An antibody Fv against a RidA family protein

A tryptophan, the only one in this RidA family protein from Bacillales, lies in a loop at the site our antibody faces, near other loops and a stretch of helix. All the effects we discuss come from structures predicted by computer and assessed at the interface, with nothing measured.

The target: MRKVINTENTPNAVGPYSDAVRVGNLLVCGGQGPIDPVTQRVYSGEFEQEVRITMNNLKAAVEAGGSSMENLVKVNVYLTDINDFESFGKVYREFFKDRYNMPTRVLCQVAGLWGGIRVEVEALAYVED

The starting design: VH: QVQLQQSGAELVRPGTSVKVSCKASGYDFKDLIIQWIKQRPGQGLEWIGVIFPGWNYIDYNANFKGKATLTADKSSSIVYMQLSSLTSDDSAVYFCARIPGFGQSEKVYWGQGTTLTVSS VL: DVVMTQTPLSLPVSLGDQASISCSSSQSLVSLNGDNELHWYLQKPGQSPKLLIYKASNRASGVPDRFSGSGSGTYFTLKISRVEAEDLGVYFCSQISLSNSTFGGGTKLEIK

Backbone model:
């Protein structure tokens, strides 16, 4: 059955959308950005720190949905500047222990993201029984 | 019963380093966000930096880059601030303070302060 | 960086007076969920700061109702309806974040 996931430990708890939605063994995680967990405002600073905050927000949503970063199936990465590709990848790989068990990934440049952010990430995850 | 217990007062010579500890109790280490704040006598509060070990996140006020180094020990739930190349300008009271995460703004806790005196 | 400007710097009062302290920020402190992320602290001599008001208008546990906070966006006010001796000290407004927490310069509430 369909189950909506919203927790107090995710930045989107009060927005017009869910942090994640679970359907059977599939967890659909909404887009995550560099939202400061203390202020619940957009973090704007060093790009690698924006990525770190973004990836930790994603991890929190995935775990709240009953999955793990090791069970990610697919990740979509949206950058406003493709030249940030290597800086993104540097931080991104820190979140995965097994280089042979990474999710599939699409990374592309977009014309813009909401709130003036430079990075947004969404994911699909598998939830084990 | 969340508590932050800081290490005791320090009297040190110029040019040396000091390491101040902040032990957090009554809280899960993964959720621990600790900021450090400097206050010179009769002066306001100056933010040094923050450490969020569960997120592998550290950030510093530009004025303290190279001066302060924040670290954490997961096994003991202690965070540390090391101040290097000490001068008389570093003489102050230093506070650690727990910063609440999402939706918990009322759960702010401060340590008792650690007085650092740098004398020539 | 968010600059916090606090006025007045010194506020002499008589016991029983009403007191009012202002704080402005260089940027809006409104979060994505609509909260004003502005906090007020009282620091008594020789002590660490204590939280009085969080999110502009909410009293922390144990804070008497003579303390009230108001404001939104970039301008905030702390009021004390009847000053008591235990209220004397230095008041700070603050914004707290992962990147750079900042504090107002402080207002010393003292006896005339």

HC and LC mark the antibody's heavy and light chains, and numbering runs sequentially along each chain rather than following an antibody scheme. At the start, HC W55 and Y57 rest against the target helix bearing Q49, R52, I53 and N56. The target loop from I35 to Y43 meets CDR-H3, CDR-L1 and CDR-L3, and LC L32 reaches target W114. Each step is compared with the incumbent, the best design so far.

1. What happens with N to Y at position 33 of the LC? This is predicted to weaken binding greatly. In CDR-L1, N33 forms a hydrogen bond with target Q40, whereas the tyrosine variant cannot be placed reliably on the target. A large ring may be a poor substitute for a compact amide here.

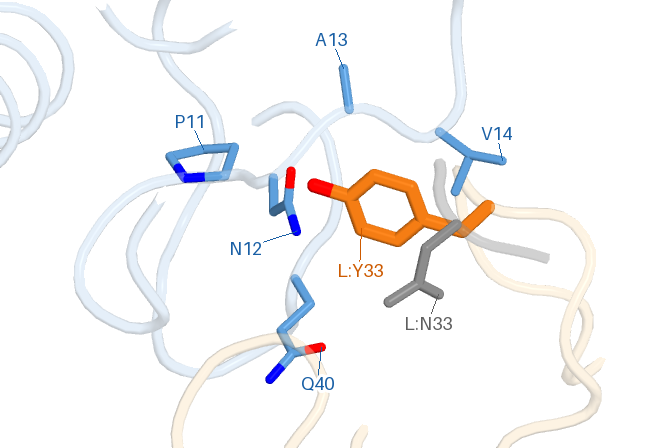
LC N to Y at position 33 near target P11, N12 and Q40, with the old side chain gray, the new one orange and target residues blue. Only one of the repeated predictions is pictured each time, with dashes for its possible hydrogen bonds; the text counts only contacts that most of the models share.

2. How about G to H at position 54 of the HC, together with L to D at position 29 of the LC? The pair is expected to reduce affinity sharply. HC G54 in CDR-H2 only grazes target N56, as LC L29 in CDR-L1 grazes target R41. The variant yields no dependable complex. Added bulk or the loss of a leucine could distort either loop, but we cannot separate the two.

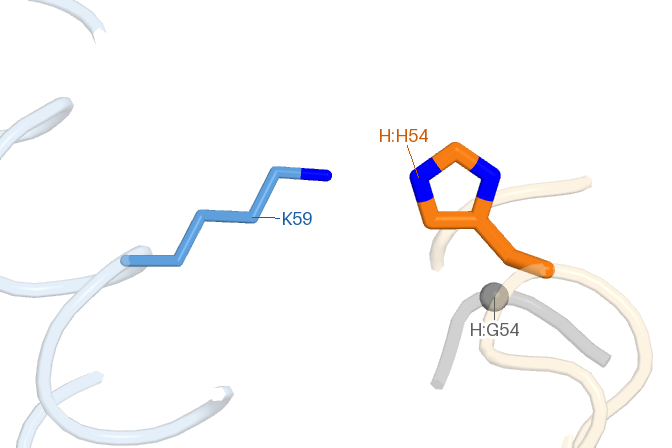
HC G to H at position 54 near target K59, with the variant laid onto the earlier pose.

3. What follows from N to Y at position 56 of the HC? Binding is predicted to weaken severely. This CDR-H2 asparagine just brushes target R52 and E94, and with tyrosine the docking becomes uncertain. Such light contact hardly explains the loss, though a ring may disturb the neighbouring HC W55 and Y57.

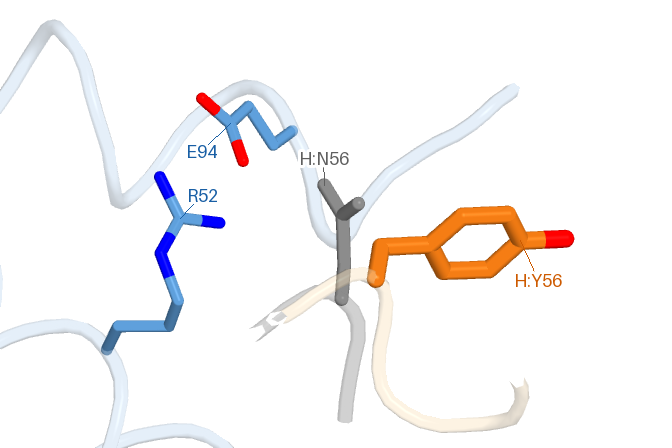
HC N to Y at position 56 near target R52 and E94, with the variant laid onto the earlier pose.

4. And G to T at position 103 of the HC? The change is expected to reduce affinity. The CDR-H3 glycine lies at the fringe of target Q40; the threonine, in a different binding pose, only skims target V42 and G115. Glycine allows backbone angles that a branched residue resists, which this loop may need.

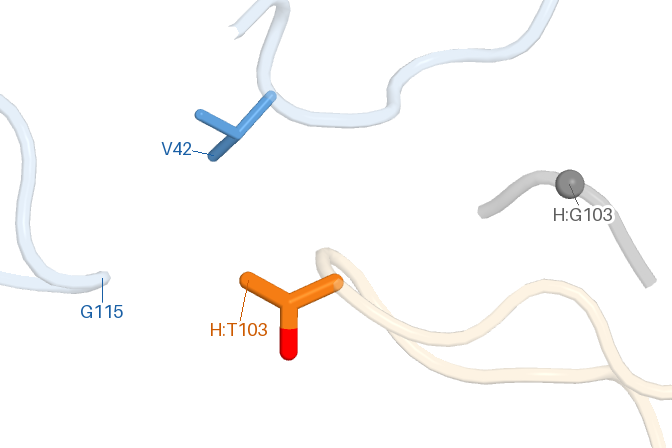
HC G to T at position 103 near target V42 and G115, with the old binder laid onto the new pose.

5. What does S to M at position 99 of the LC do? It is predicted to weaken binding by a wide margin. The CDR-L3 serine sits against target Y43, and methionine extends that contact to target Q49 and I53. But the pose shifts: HC Y57 leaves target R52 and I53, and HC W55 loses its backbone hydrogen bond to target N56. The longer chain seems to intrude where CDR-H2 holds the helix.

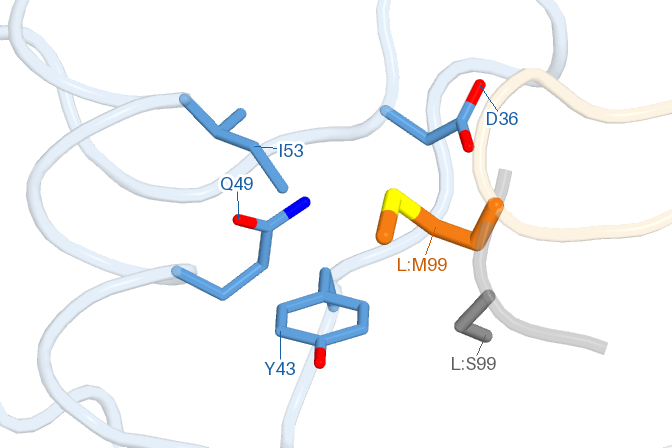
LC S to M at position 99 near target Y43, Q49 and I53.

6. What of S to T at position 99 of the LC? This is expected to reduce affinity, though less than methionine. Threonine keeps the contact with target Y43, yet HC Y57 parts from target I53, and the backbone hydrogen bonds from HC W55 to target N56 and HC I58 to target Q49 disappear. Together, the two variants suggest little room beyond serine.

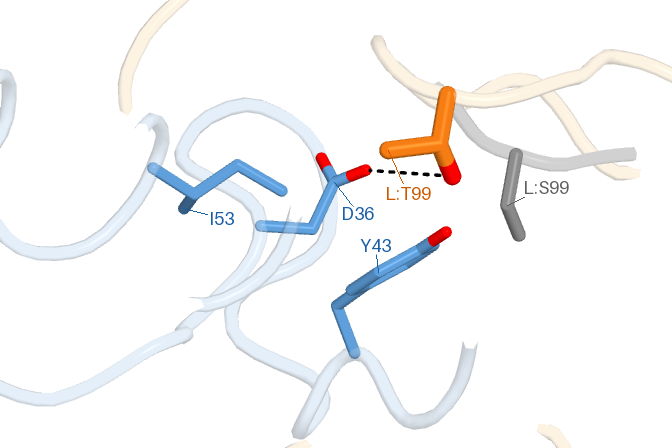
LC S to T at position 99 near target D36, Y43 and I53.

7. Where do Y to E at position 57 and G to N at position 101, both in the HC, take us? Together they are predicted to weaken binding. The antibody docks differently. HC Y57 lies across target Q49, R52 and I53, whereas the glutamate meets target G15. In CDR-H3, position 101 trades a faint touch on target P37 for a backbone hydrogen bond to target R41. Losing the ring may release the helix, but neither change is tested alone.

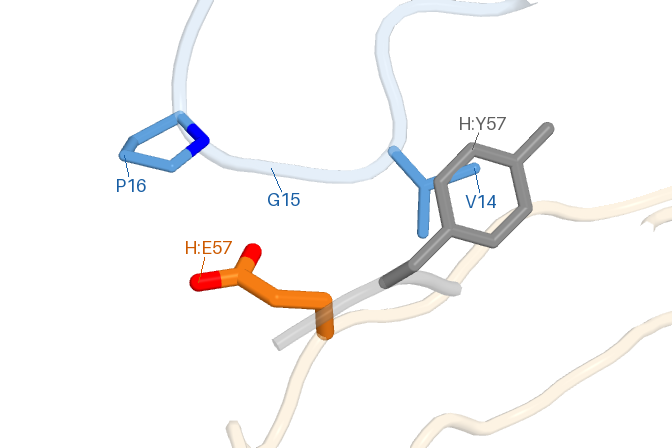
HC Y to E at position 57 near target V14, G15 and P16, with the old binder laid onto the new pose.

8. What about G to L at position 101 of the HC? Leucine is expected to reduce affinity. Again the pose changes, and the marginal contact with target P37 gives way to a backbone hydrogen bond to target R41. That bond apparently cannot make up for leaving the original arrangement.

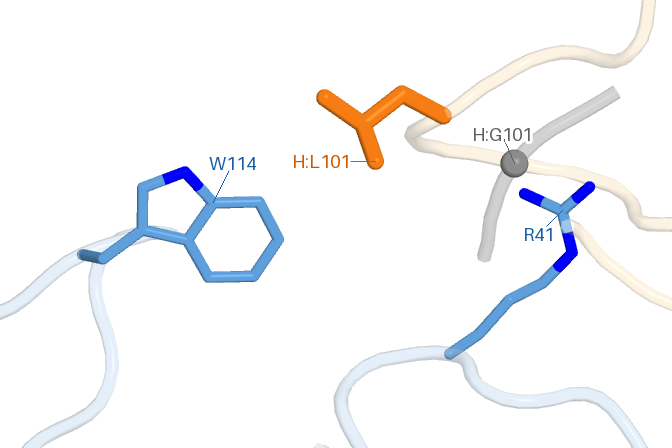
HC G to L at position 101 near target R41 and W114, with the old binder laid onto the new pose.

9. How do S to N at position 28 and S to Y at position 97, both in the LC, fare? The combination is predicted to weaken binding. Position 28 remains at the edge of target R41. In CDR-L3, S97 scarcely reaches target D36, V38 and T39, while tyrosine presses against D36, T39 and R41 and hydrogen bonds to R41. HC S105 gains target V38 and LC E37 gains target R41. However, HC F102 loses target T10 and its backbone-to-backbone hydrogen bond with target P37, which may outweigh the gains.

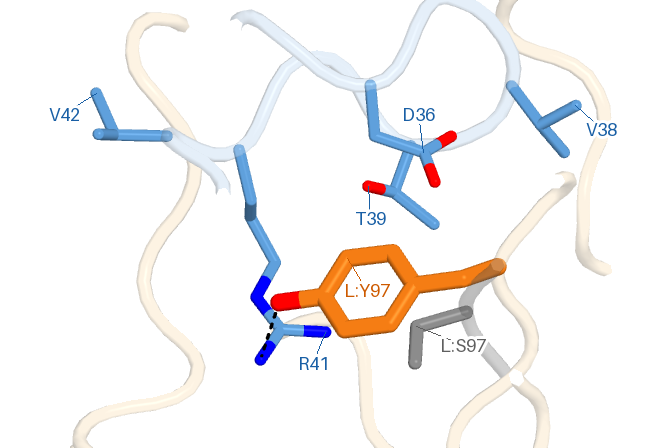
LC S to Y at position 97 near target D36, T39 and R41.

10. Now what of G to I at position 54 of the HC, with S to N at position 31 of the LC? These are expected to reduce affinity. HC position 54 still only grazes target N56. LC N31 keeps serine's contact with target Q40 and adds a hydrogen bond to the backbone of target T39. The contacts do not explain the loss. Both steps replacing HC G54 fall short, but each carries a second change.

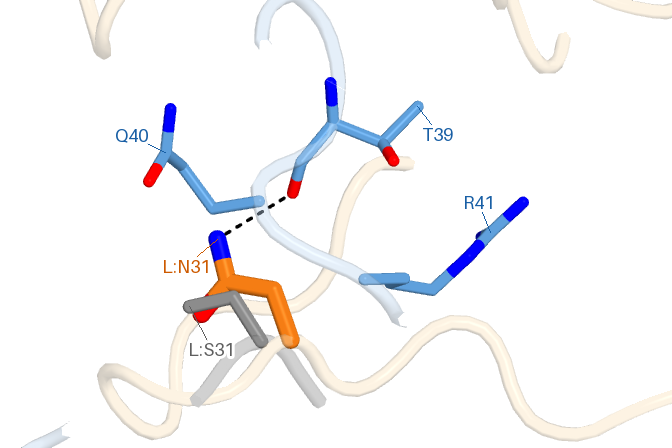
LC S to N at position 31 near target T39, Q40 and R41.

11. What comes of Y to R at position 57 of the HC? Binding is predicted to weaken drastically. The tyrosine's contacts with target Q49, R52 and I53 give way to a complex too uncertain to interpret. Arginine might be repelled by R52, but the glutamate variant also falls short, so the missing aromatic face is the simpler shared explanation.

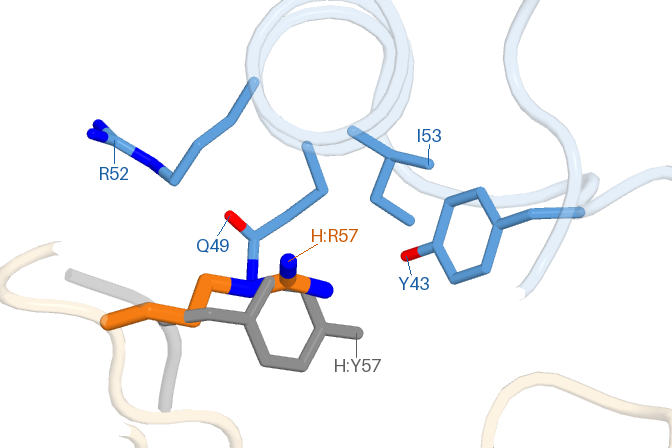
HC Y to R at position 57 near target Q49, R52 and I53, with the variant laid onto the earlier pose.

12. And I to R at position 96 of the LC? Affinity is expected to stay about the same. Either side chain at this CDR-L3 position makes only glancing contact with target V38 and T39, which may explain the tolerance. HC F102 gains those two residues and loses target T10. The starting design remains the incumbent.

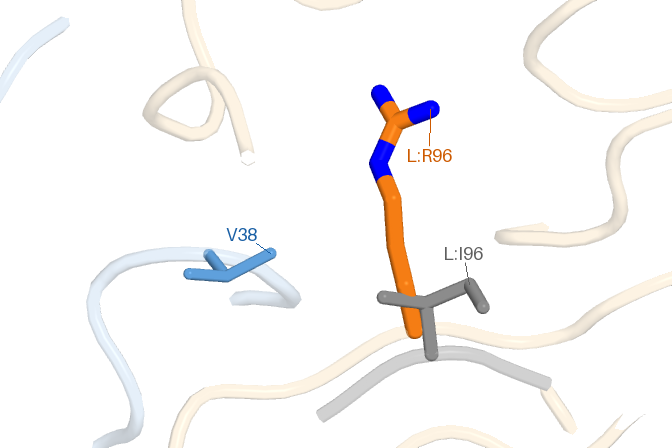
LC I to R at position 96 near target V38.

13. What results from G to K at position 101 of the HC? This is predicted to strengthen binding. Where glycine hardly meets target P37, lysine settles against target N9, and HC F102 exchanges target T10 for T39. Given the leucine result, bulk alone is unlikely to be the reason; a long, flexible chain with a charged tip may suit this polar neighbour. The variant becomes the incumbent.

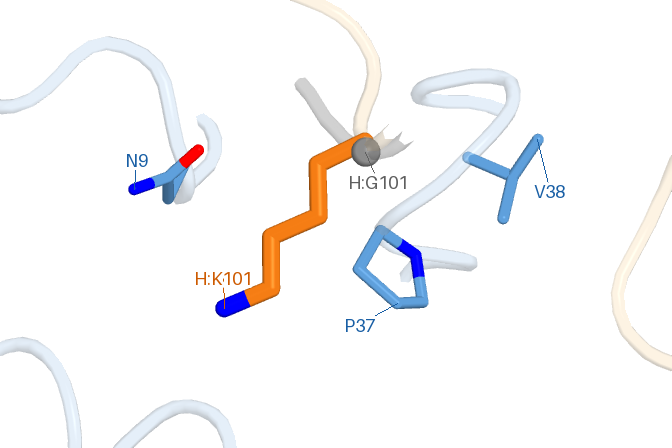
HC G to K at position 101 near target N9, P37 and V38.

14. With that lysine in place, what do F to A at position 102 of the HC and E to V at position 37 of the LC bring? The pair is expected to enhance affinity. Alanine gives up the ring's contacts with target V38 and T39, keeps target Q40 and the backbone hydrogen bond with target P37, and gains target N9. In CDR-L1, valine rests against target T39, as glutamate does. Smaller side chains may let the loops nestle closer, though neither change can take the credit alone. Both are carried forward.

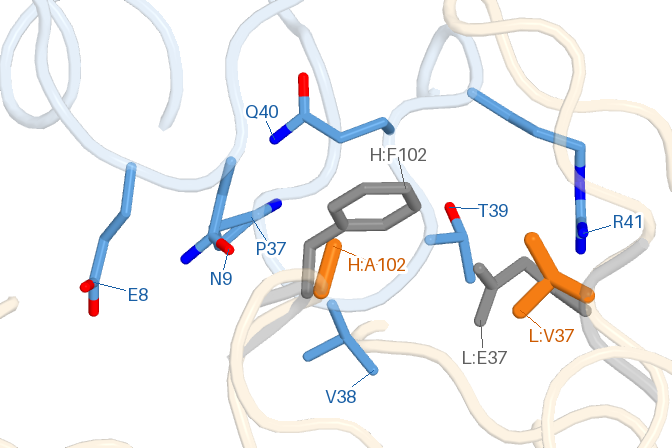
HC F to A at position 102 and LC E to V at position 37, near target N9, P37, T39 and Q40.

The best design overall thus carries HC K101, HC A102 and LC V37. It is predicted to bind far more strongly than the start, and its interface is modelled with confidence.

The final design: VH: QVQLQQSGAELVRPGTSVKVSCKASGYDFKDLIIQWIKQRPGQGLEWIGVIFPGWNYIDYNANFKGKATLTADKSSSIVYMQLSSLTSDDSAVYFCARIPKAGQSEKVYWGQGTTLTVSS VL: DVVMTQTPLSLPVSLGDQASISCSSSQSLVSLNGDNVLHWYLQKPGQSPKLLIYKASNRASGVPDRFSGSGSGTYFTLKISRVEAEDLGVYFCSQISLSNSTFGGGTKLEIK

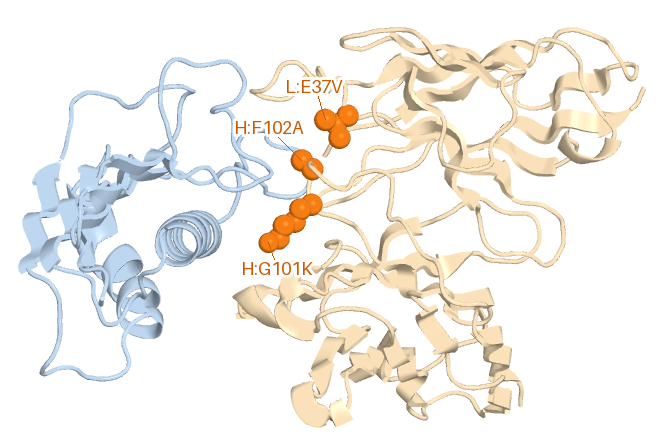
The whole final complex, with the target pale blue, the binder pale orange and side chains that differ from the start as orange spheres.

So what does this target want? Along its helix, the predictions favor the aromatic faces of HC W55 and Y57, supported by backbone hydrogen bonds from HC W55 and I58. Around its central loop, they favor hydrophobic HC I99, LC L32 and LC L98, with L32 also reaching target W114, and polar LC Q95 bonding to target R41. Backbone pairing of HC 102 with target P37 and LC L32 with target Q40 persists from start to finish.

Near target N9, the predictions favor lysine at HC 101, alanine at HC 102 when paired with valine at LC 37, and glycine at HC 103, whose backbone bonds to N9 in the final model. They argue against enlarging LC S99, placing tyrosine at LC 33 or HC 56, putting a charge at HC 57, and gaining new contacts at the cost of established backbone hydrogen bonds.